The target is a DNA-binding protein from Gammaproteobacteria.

Target sequence: MKSVTIEAKTFAEMLGITEGELIFAIKKTGTFKNKTIPQPHEPHKSNNRFLYSDVMRFIESLKDKENR

Starting nanobody, numbered sequentially along the chain: QVQLVESGGGVVQPGRSLRLSCAASGSIDDLDTVGWYRQAPGKQRELVASIMVEIGTTNYADSVKGRFTISRDNSKNTMYLQMNSLKPEDTAVYYCYALSLTLSRVRRVDIYKYWGQGTQVTVSS

The predicted pose of the binder on its target:
């Protein structure tokens, strides 16, 4: 079964930030709003695609209140 | 098939407030992110504020944090941008926008972007 991916630009648009802001967050903290950003899909090939399922799960995780 | 209609723009003095409204119609239950962009003369369109629809989480451009508030009503048919402490640099055409992602039967993500017509906000003495 082939995995479905989206571009980093689209992921950033869903979060309401620029692609540059997303890439900066990945590089500097690995987090957005205190939640760990999913790893790019197949990062050995590129850093600009993400699994659709990872993105949707990440967005759902932002619903949770702050840890602890 | 989403239509967005803005209202509430106008001319106001610096330090005053305006509230923009965006009425949404059509297939609005499938929207992922909604929000506001603006475009000043000679500048690129920029994101102002957004809401991730299903979870309610908001995000703001740094230039408007603490002054602007985005919200939705309970019906989710209308969203608002409350703009307080307006400055001349807030002068722009403000656009309501919506983003929808759908997973097609062929396992492809289809991306739909919808824009309103724009409403002018002018902040001047």
């Amino acid at each position: 079964m082939k995995s479905v991916t989206i571009e980093a630009k689209t992921f950033a648009e869903m979060l309401g930030i620029t692609e540059g802001e997303l890439i900066f967050a990945i590089k500097k903290t690995g987090t957005f709003k205190n939640k760990t950003i999913p790893q790019p899909h197949e990062p050995h090939k590129s850093n600009n695609r993400f699994l659709y399922s990872d993105v949707m799960r990440f967005i759902e995780s932002l619903k949770d209140k702050e840890n602890r | 098939q989403v239509q967005l209609v803005e209202s509430g723009g106008g001319v106001v003095q610096p330090g005053r407030s305006l509230r923009l409204s965006c009425a949404a119609s059509g297939s609005i239950d499938d929207l992922d992110t909604v929000g506001w962009y603006r475009q000043a003369p000679g500048k690129q369109r920029e994101l102002v504020a957004s809401i991730m629809v299903e979870i309610g989480t908001t995000n703001y451009a740094d230039s408007v944090k603490g002054r602007f508030t985005i919200s939705r009503d309970n019906s989710k048919n209308t969203m608002y941008l409350q703009m307080n402490s307006l400055k001349p640099e807030d002068t722009a055409v403000y656009y309501c926008y919506a983003l929808s992602l759908t997973l097609s039967r062929v396992r492809r993500v289809d991306i739909y972007k919808y824009w309103g017509q724009g409403t002018q906000v002018t902040v001047s003495s």

All structures and binding effects described here are computed, not measured.

What happens when the binder's CDR3 takes the swap K113Y? Predicted binding is much weaker, so the starting design remains the baseline. K113 forms a salt bridge with target E13, despite lying near the like charge of target K9. With tyrosine, the binder has no reliable placement, which suggests that the salt bridge outweighs the repulsion.

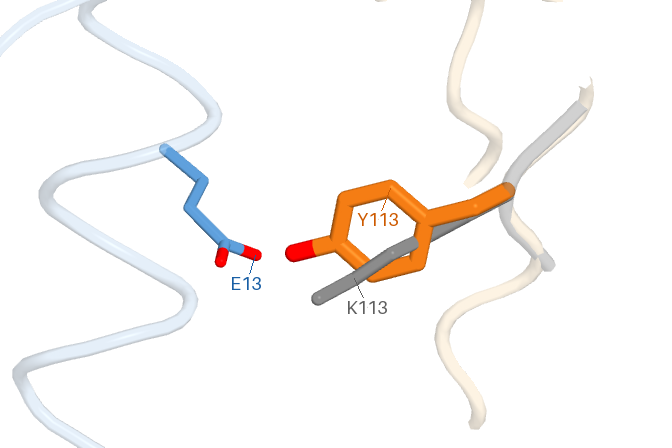
K113Y laid onto the earlier design's pose beside target E13, with the old side chain gray, the new one orange and the target's residues blue. These views use one predicted model apiece and draw its polar contacts as dashes; the text follows the consensus of the predictions, so the two can differ.

How does I111S, also in CDR3, fare? Predicted binding is about the same, and the baseline stays. Isoleucine rests against target T10, whereas serine only grazes T10 and E13. Other contacts shift too, and a new backbone hydrogen bond between binder R107 and target T5 may offset the lost packing.

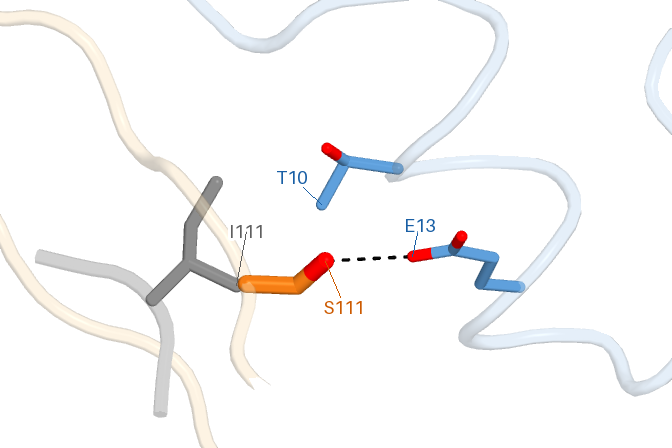
I111S with target T10 and E13.

What does N59F do in CDR2? It leaves predicted binding essentially unchanged and is not kept. Asparagine hydrogen-bonds to the backbone of target G16, while phenylalanine lies against G16, I17 and E21. This looks like an even trade of a polar bond for broader packing.

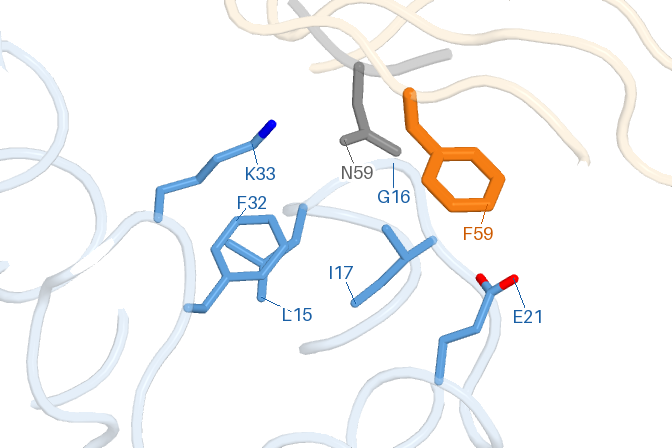
N59F with target G16, I17, E21 and nearby residues.

Suppose V34L in CDR1, T57V in CDR2 and R107G in CDR3 arrive together: what follows? Predicted binding is stronger, and this variant becomes the baseline. Binder residue 34 makes no lasting target contact in either form. V57 keeps threonine's contact with target K33 and adds L62, while residue 107 gives up target M1 and merely brushes V4. Replacing a hydroxyl with a methyl near a leucine is plausibly helpful, but this variant cannot separate the three swaps.

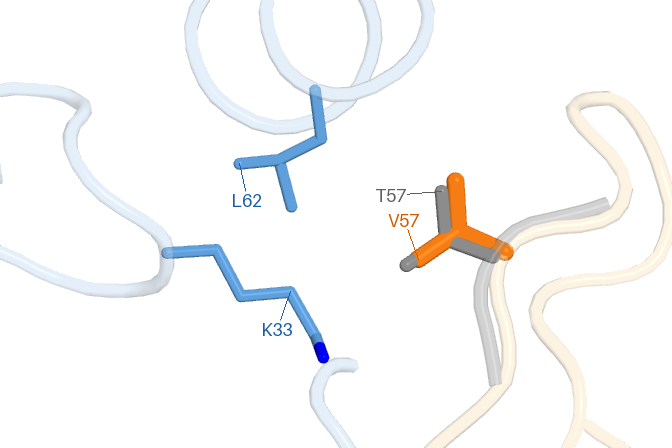
T57V with target K33 and L62.

How does the new baseline respond to L101F in CDR3? With weaker predicted binding, so leucine stays. L101 touches target I6, T10 and M14; phenylalanine keeps M14 but exchanges the others for M56. Binder I55 and V57 also lose contacts with target I59 and L62, respectively, so the larger ring may nudge the binder out of its fit.

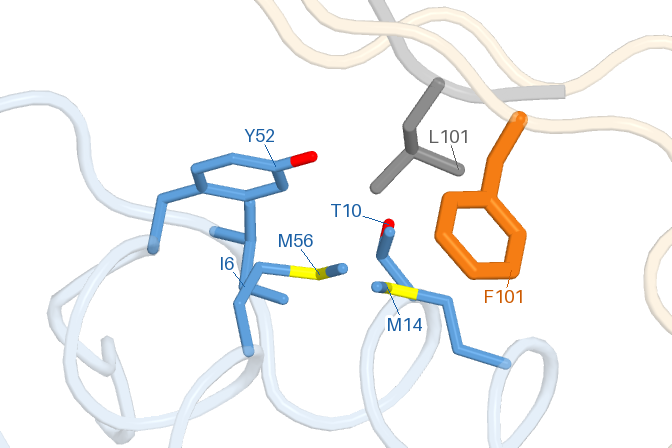
L101F with target I6, T10, M14, Y52 and M56.

What about I55D and N59H in CDR2, together with L101Q in CDR3? Predicted binding is far weaker, and none is kept. In the baseline, I55 meets target I59, L62 and K63, binder N59 bonds to the backbone of target G16, and L101 covers target I6, T10 and M14. The variant has no dependable bound arrangement. Putting polar groups on two largely hydrophobic patches is a likely cause, though no single swap can be blamed.

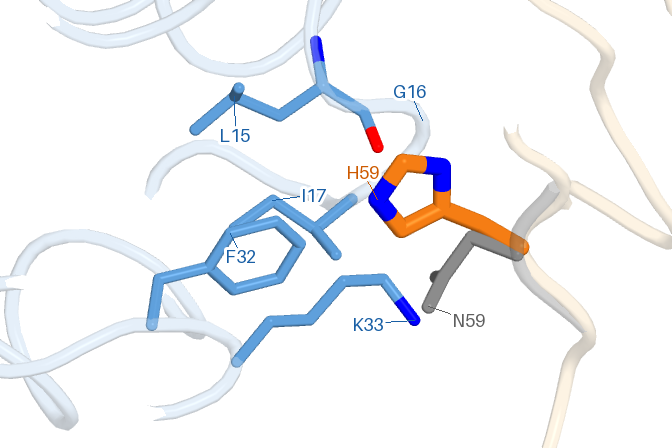
N59H laid onto the earlier design's pose, with target L15, G16, I17, F32 and K33.

Where does L103F in CDR3 lead? To weaker predicted binding, leaving the baseline as it is. Both leucine and phenylalanine sit against target V4 and Y52, so the contacts do not explain the difference.

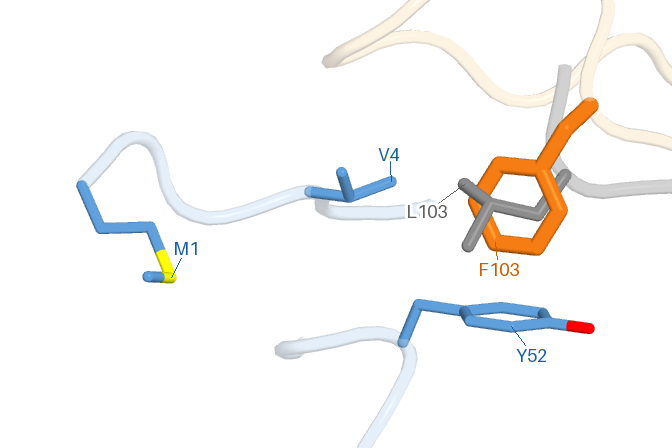
L103F with target M1, V4 and Y52.

What comes of combining T33Y in CDR1, S50N in CDR2 and L99K in CDR3? Predicted binding weakens sharply, and the variant is dropped. Beforehand, T33 hydrogen-bonds to the backbone of target M14, S50 skims target L15 and G16, and L99 leans on target E13 and M14. Afterward, the binder cannot be placed with confidence. Larger side chains may crowd this stretch of target backbone, whatever attraction lysine might have for E13.

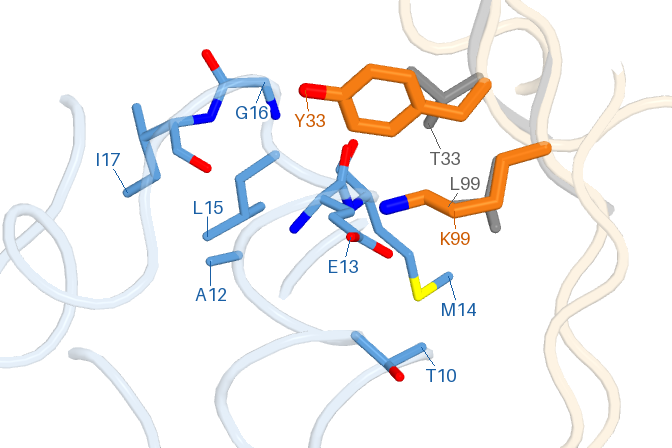
T33Y and L99K laid onto the earlier design's pose, with target residues including E13, M14, L15 and G16.

What if V57T returns this CDR2 position to threonine? Predicted binding becomes much weaker, so valine stays. V57 contacts target K33 and L62, whereas the threonine variant has no trustworthy pose. The two side chains are similar in size, which points to valine's nonpolar character as important, at least with binder L34 and G107 present.

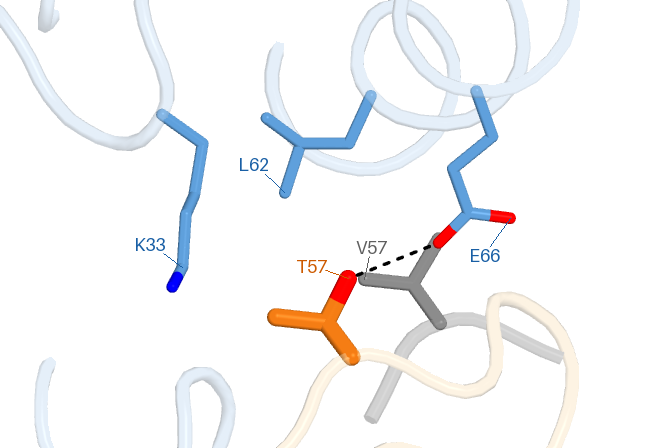
V57T with target K33, L62 and E66.

How does N59M in CDR2 compare with the baseline? Its predicted binding is weaker, and asparagine remains. Methionine gives up the hydrogen bond to the backbone of target G16 and settles against F32 and K33. Phenylalanine loses that bond too, without a net cost, so the difference may lie in where the replacement packs.

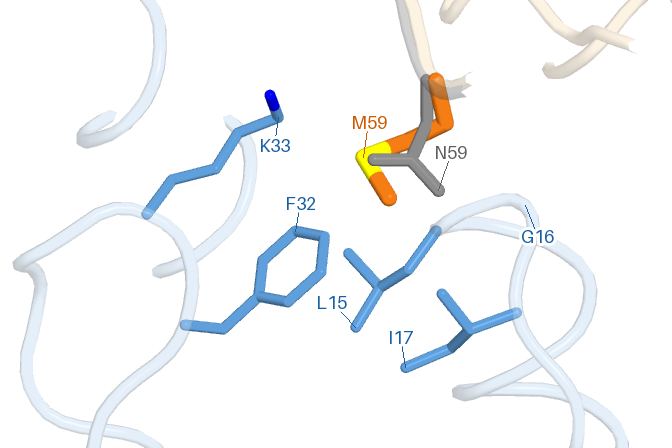
N59M with target L15, G16, I17, F32 and K33.

And S50P in CDR2, with L99M and L103I in CDR3? This variant has far weaker predicted binding and is set aside. In the baseline, S50 lightly touches target L15 and G16, L99 meets target E13 and M14, and L103 meets target V4 and Y52. No convincing complex emerges after the swaps. Proline might distort the CDR2 backbone, but the reshaped hydrophobic side chains could contribute as well.

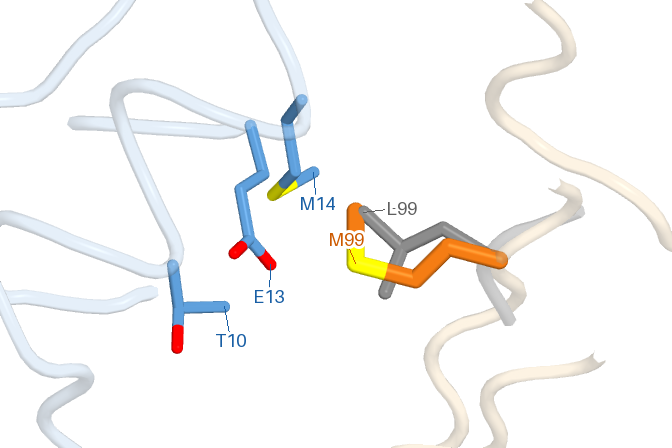
L99M with target T10, E13 and M14.

What is the effect of M52I in CDR2? Predicted binding is stronger, and the swap joins the baseline. Methionine reaches target L15, I59 and L62, while isoleucine touches only L15. Around it, binder S50 gains packing and a hydrogen bond at the backbone of target G16, as binder N59 loses its own bond there. The binder's framework residue L47 moves from target G16 to I17. The shorter, branched side chain may let its neighbors seat better.

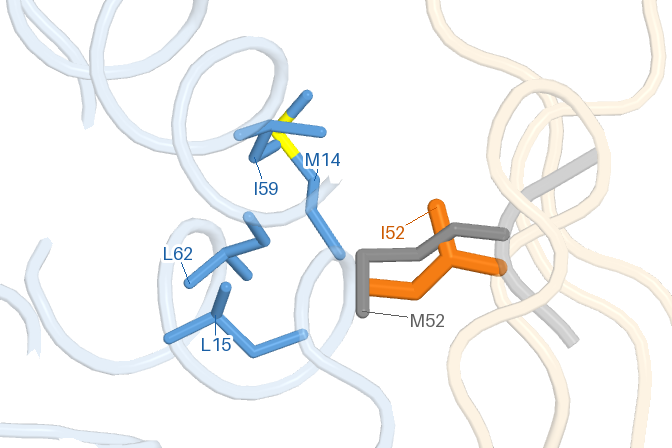
M52I with target M14, L15, I59 and L62.

Staying in CDR2, what does I55R bring? Much weaker predicted binding, so isoleucine is retained. Arginine still contacts target L62 and K63 but loses target I59. A positive charge probably suits this hydrophobic helix face poorly, especially beside a lysine.

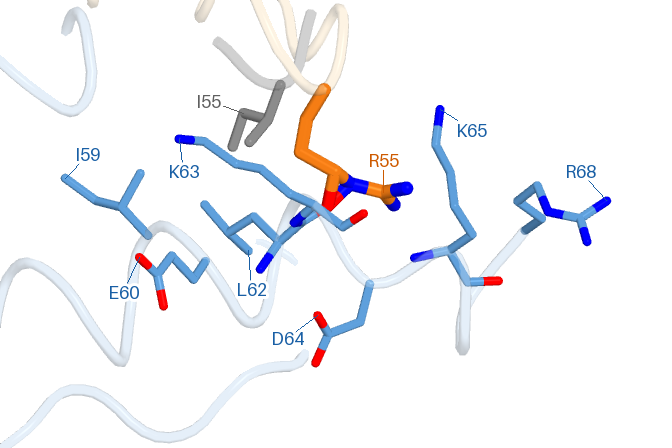
I55R with target I59, L62, K63 and nearby residues.

How does S50N in CDR2 behave on its own? Predicted binding is far weaker, and serine stays. Asparagine still touches target G16 but lacks serine's hydrogen bond to its backbone, and binder N59 loses contact with target I17. Earlier baselines manage without that bond, so the extra bulk may matter as well.

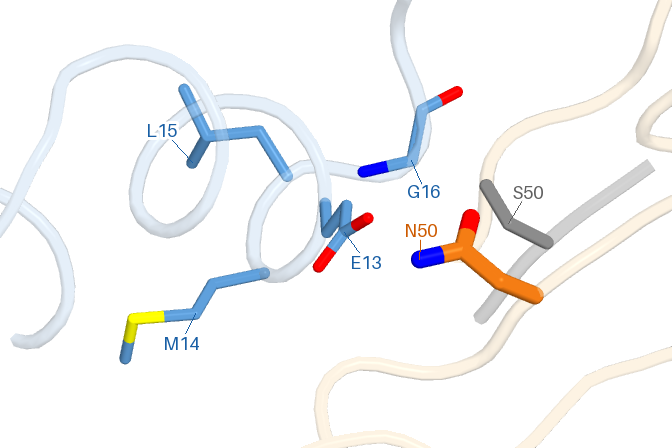
S50N with target E13, M14, L15 and G16.

What happens with S50G in CDR2 plus L103Q and V109D in CDR3? Predicted binding weakens greatly, and the baseline holds. Glycine removes the hydroxyl that bonds to target G16. The other swaps put polar groups where L103 meets target V4 and Y52 and where V109 meets target I6 and Y52. The variant's placement is uncertain, and any of these changes could be responsible.

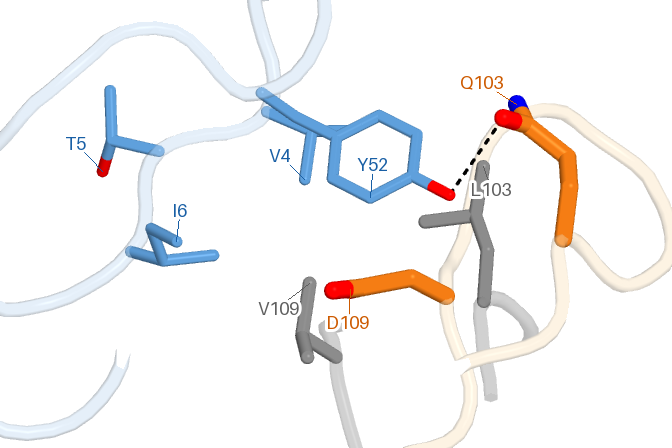
V109D and L103Q with target V4, T5, I6 and Y52.

What does L99F do in CDR3? It makes predicted binding stronger and is carried forward. Like leucine, phenylalanine lies against target E13 and M14, but binder T33 now hydrogen-bonds to the backbone of E13, and binder Y97 also bonds to that glutamate. Binder L101 trades target T10 for Y52, which binder V109 releases. The ring may settle the loops in a way that favors the new bonds.

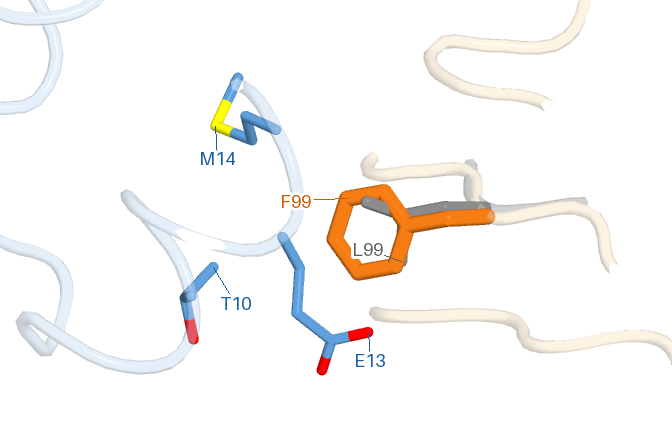
L99F with target T10, E13 and M14.

This variant is the best overall. It carries V34L, M52I, T57V, L99F and R107G, its interface is confidently modelled, and its predicted binding is far stronger than the starting design's.

Final sequence: QVQLVESGGGVVQPGRSLRLSCAASGSIDDLDTLGWYRQAPGKQRELVASIIVEIGVTNYADSVKGRFTISRDNSKNTMYLQMNSLKPEDTAVYYCYAFSLTLSRVGRVDIYKYWGQGTQVTVSS

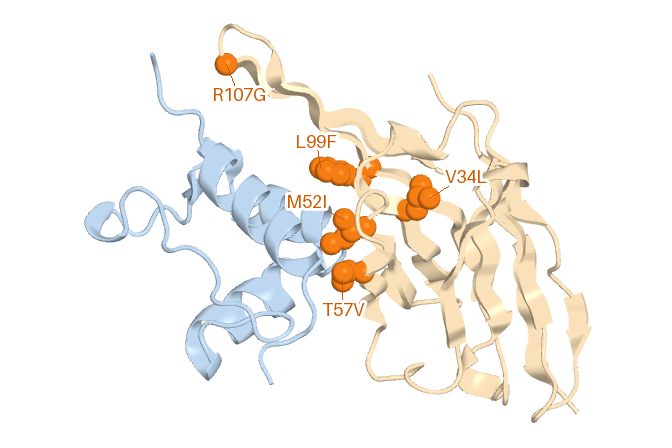
The whole final complex, with the target pale blue, the binder pale orange and the side chains that differ from the start as orange spheres.

So what does this target want from a binder? The predictions favor branched, nonpolar side chains in CDR2: I52 against target L15, I55 against target I59, L62 and K63, and V57 beside target K33. In CDR3 they favor an aromatic F99 over target E13 and M14, but leucines at 101 and 103 near target Y52.

They also favor polar partners around this packing. Binder K113 and Y97 engage target E13, while binder T33, a small S50 and N59 bond to the target backbone from E13 to G16, and the backbone of binder T58 bonds to target K33. There is some latitude at binder positions 111 and 59, which tolerate serine and phenylalanine, respectively.

The binder changes to avoid are tyrosine at 113, arginine at 55, threonine at 57 and asparagine at 50, and, less severely, methionine at 59 and phenylalanine at 101 or 103. Polar replacements at 101, 103 and 109 also look unfavorable, though that evidence comes only from combined swaps.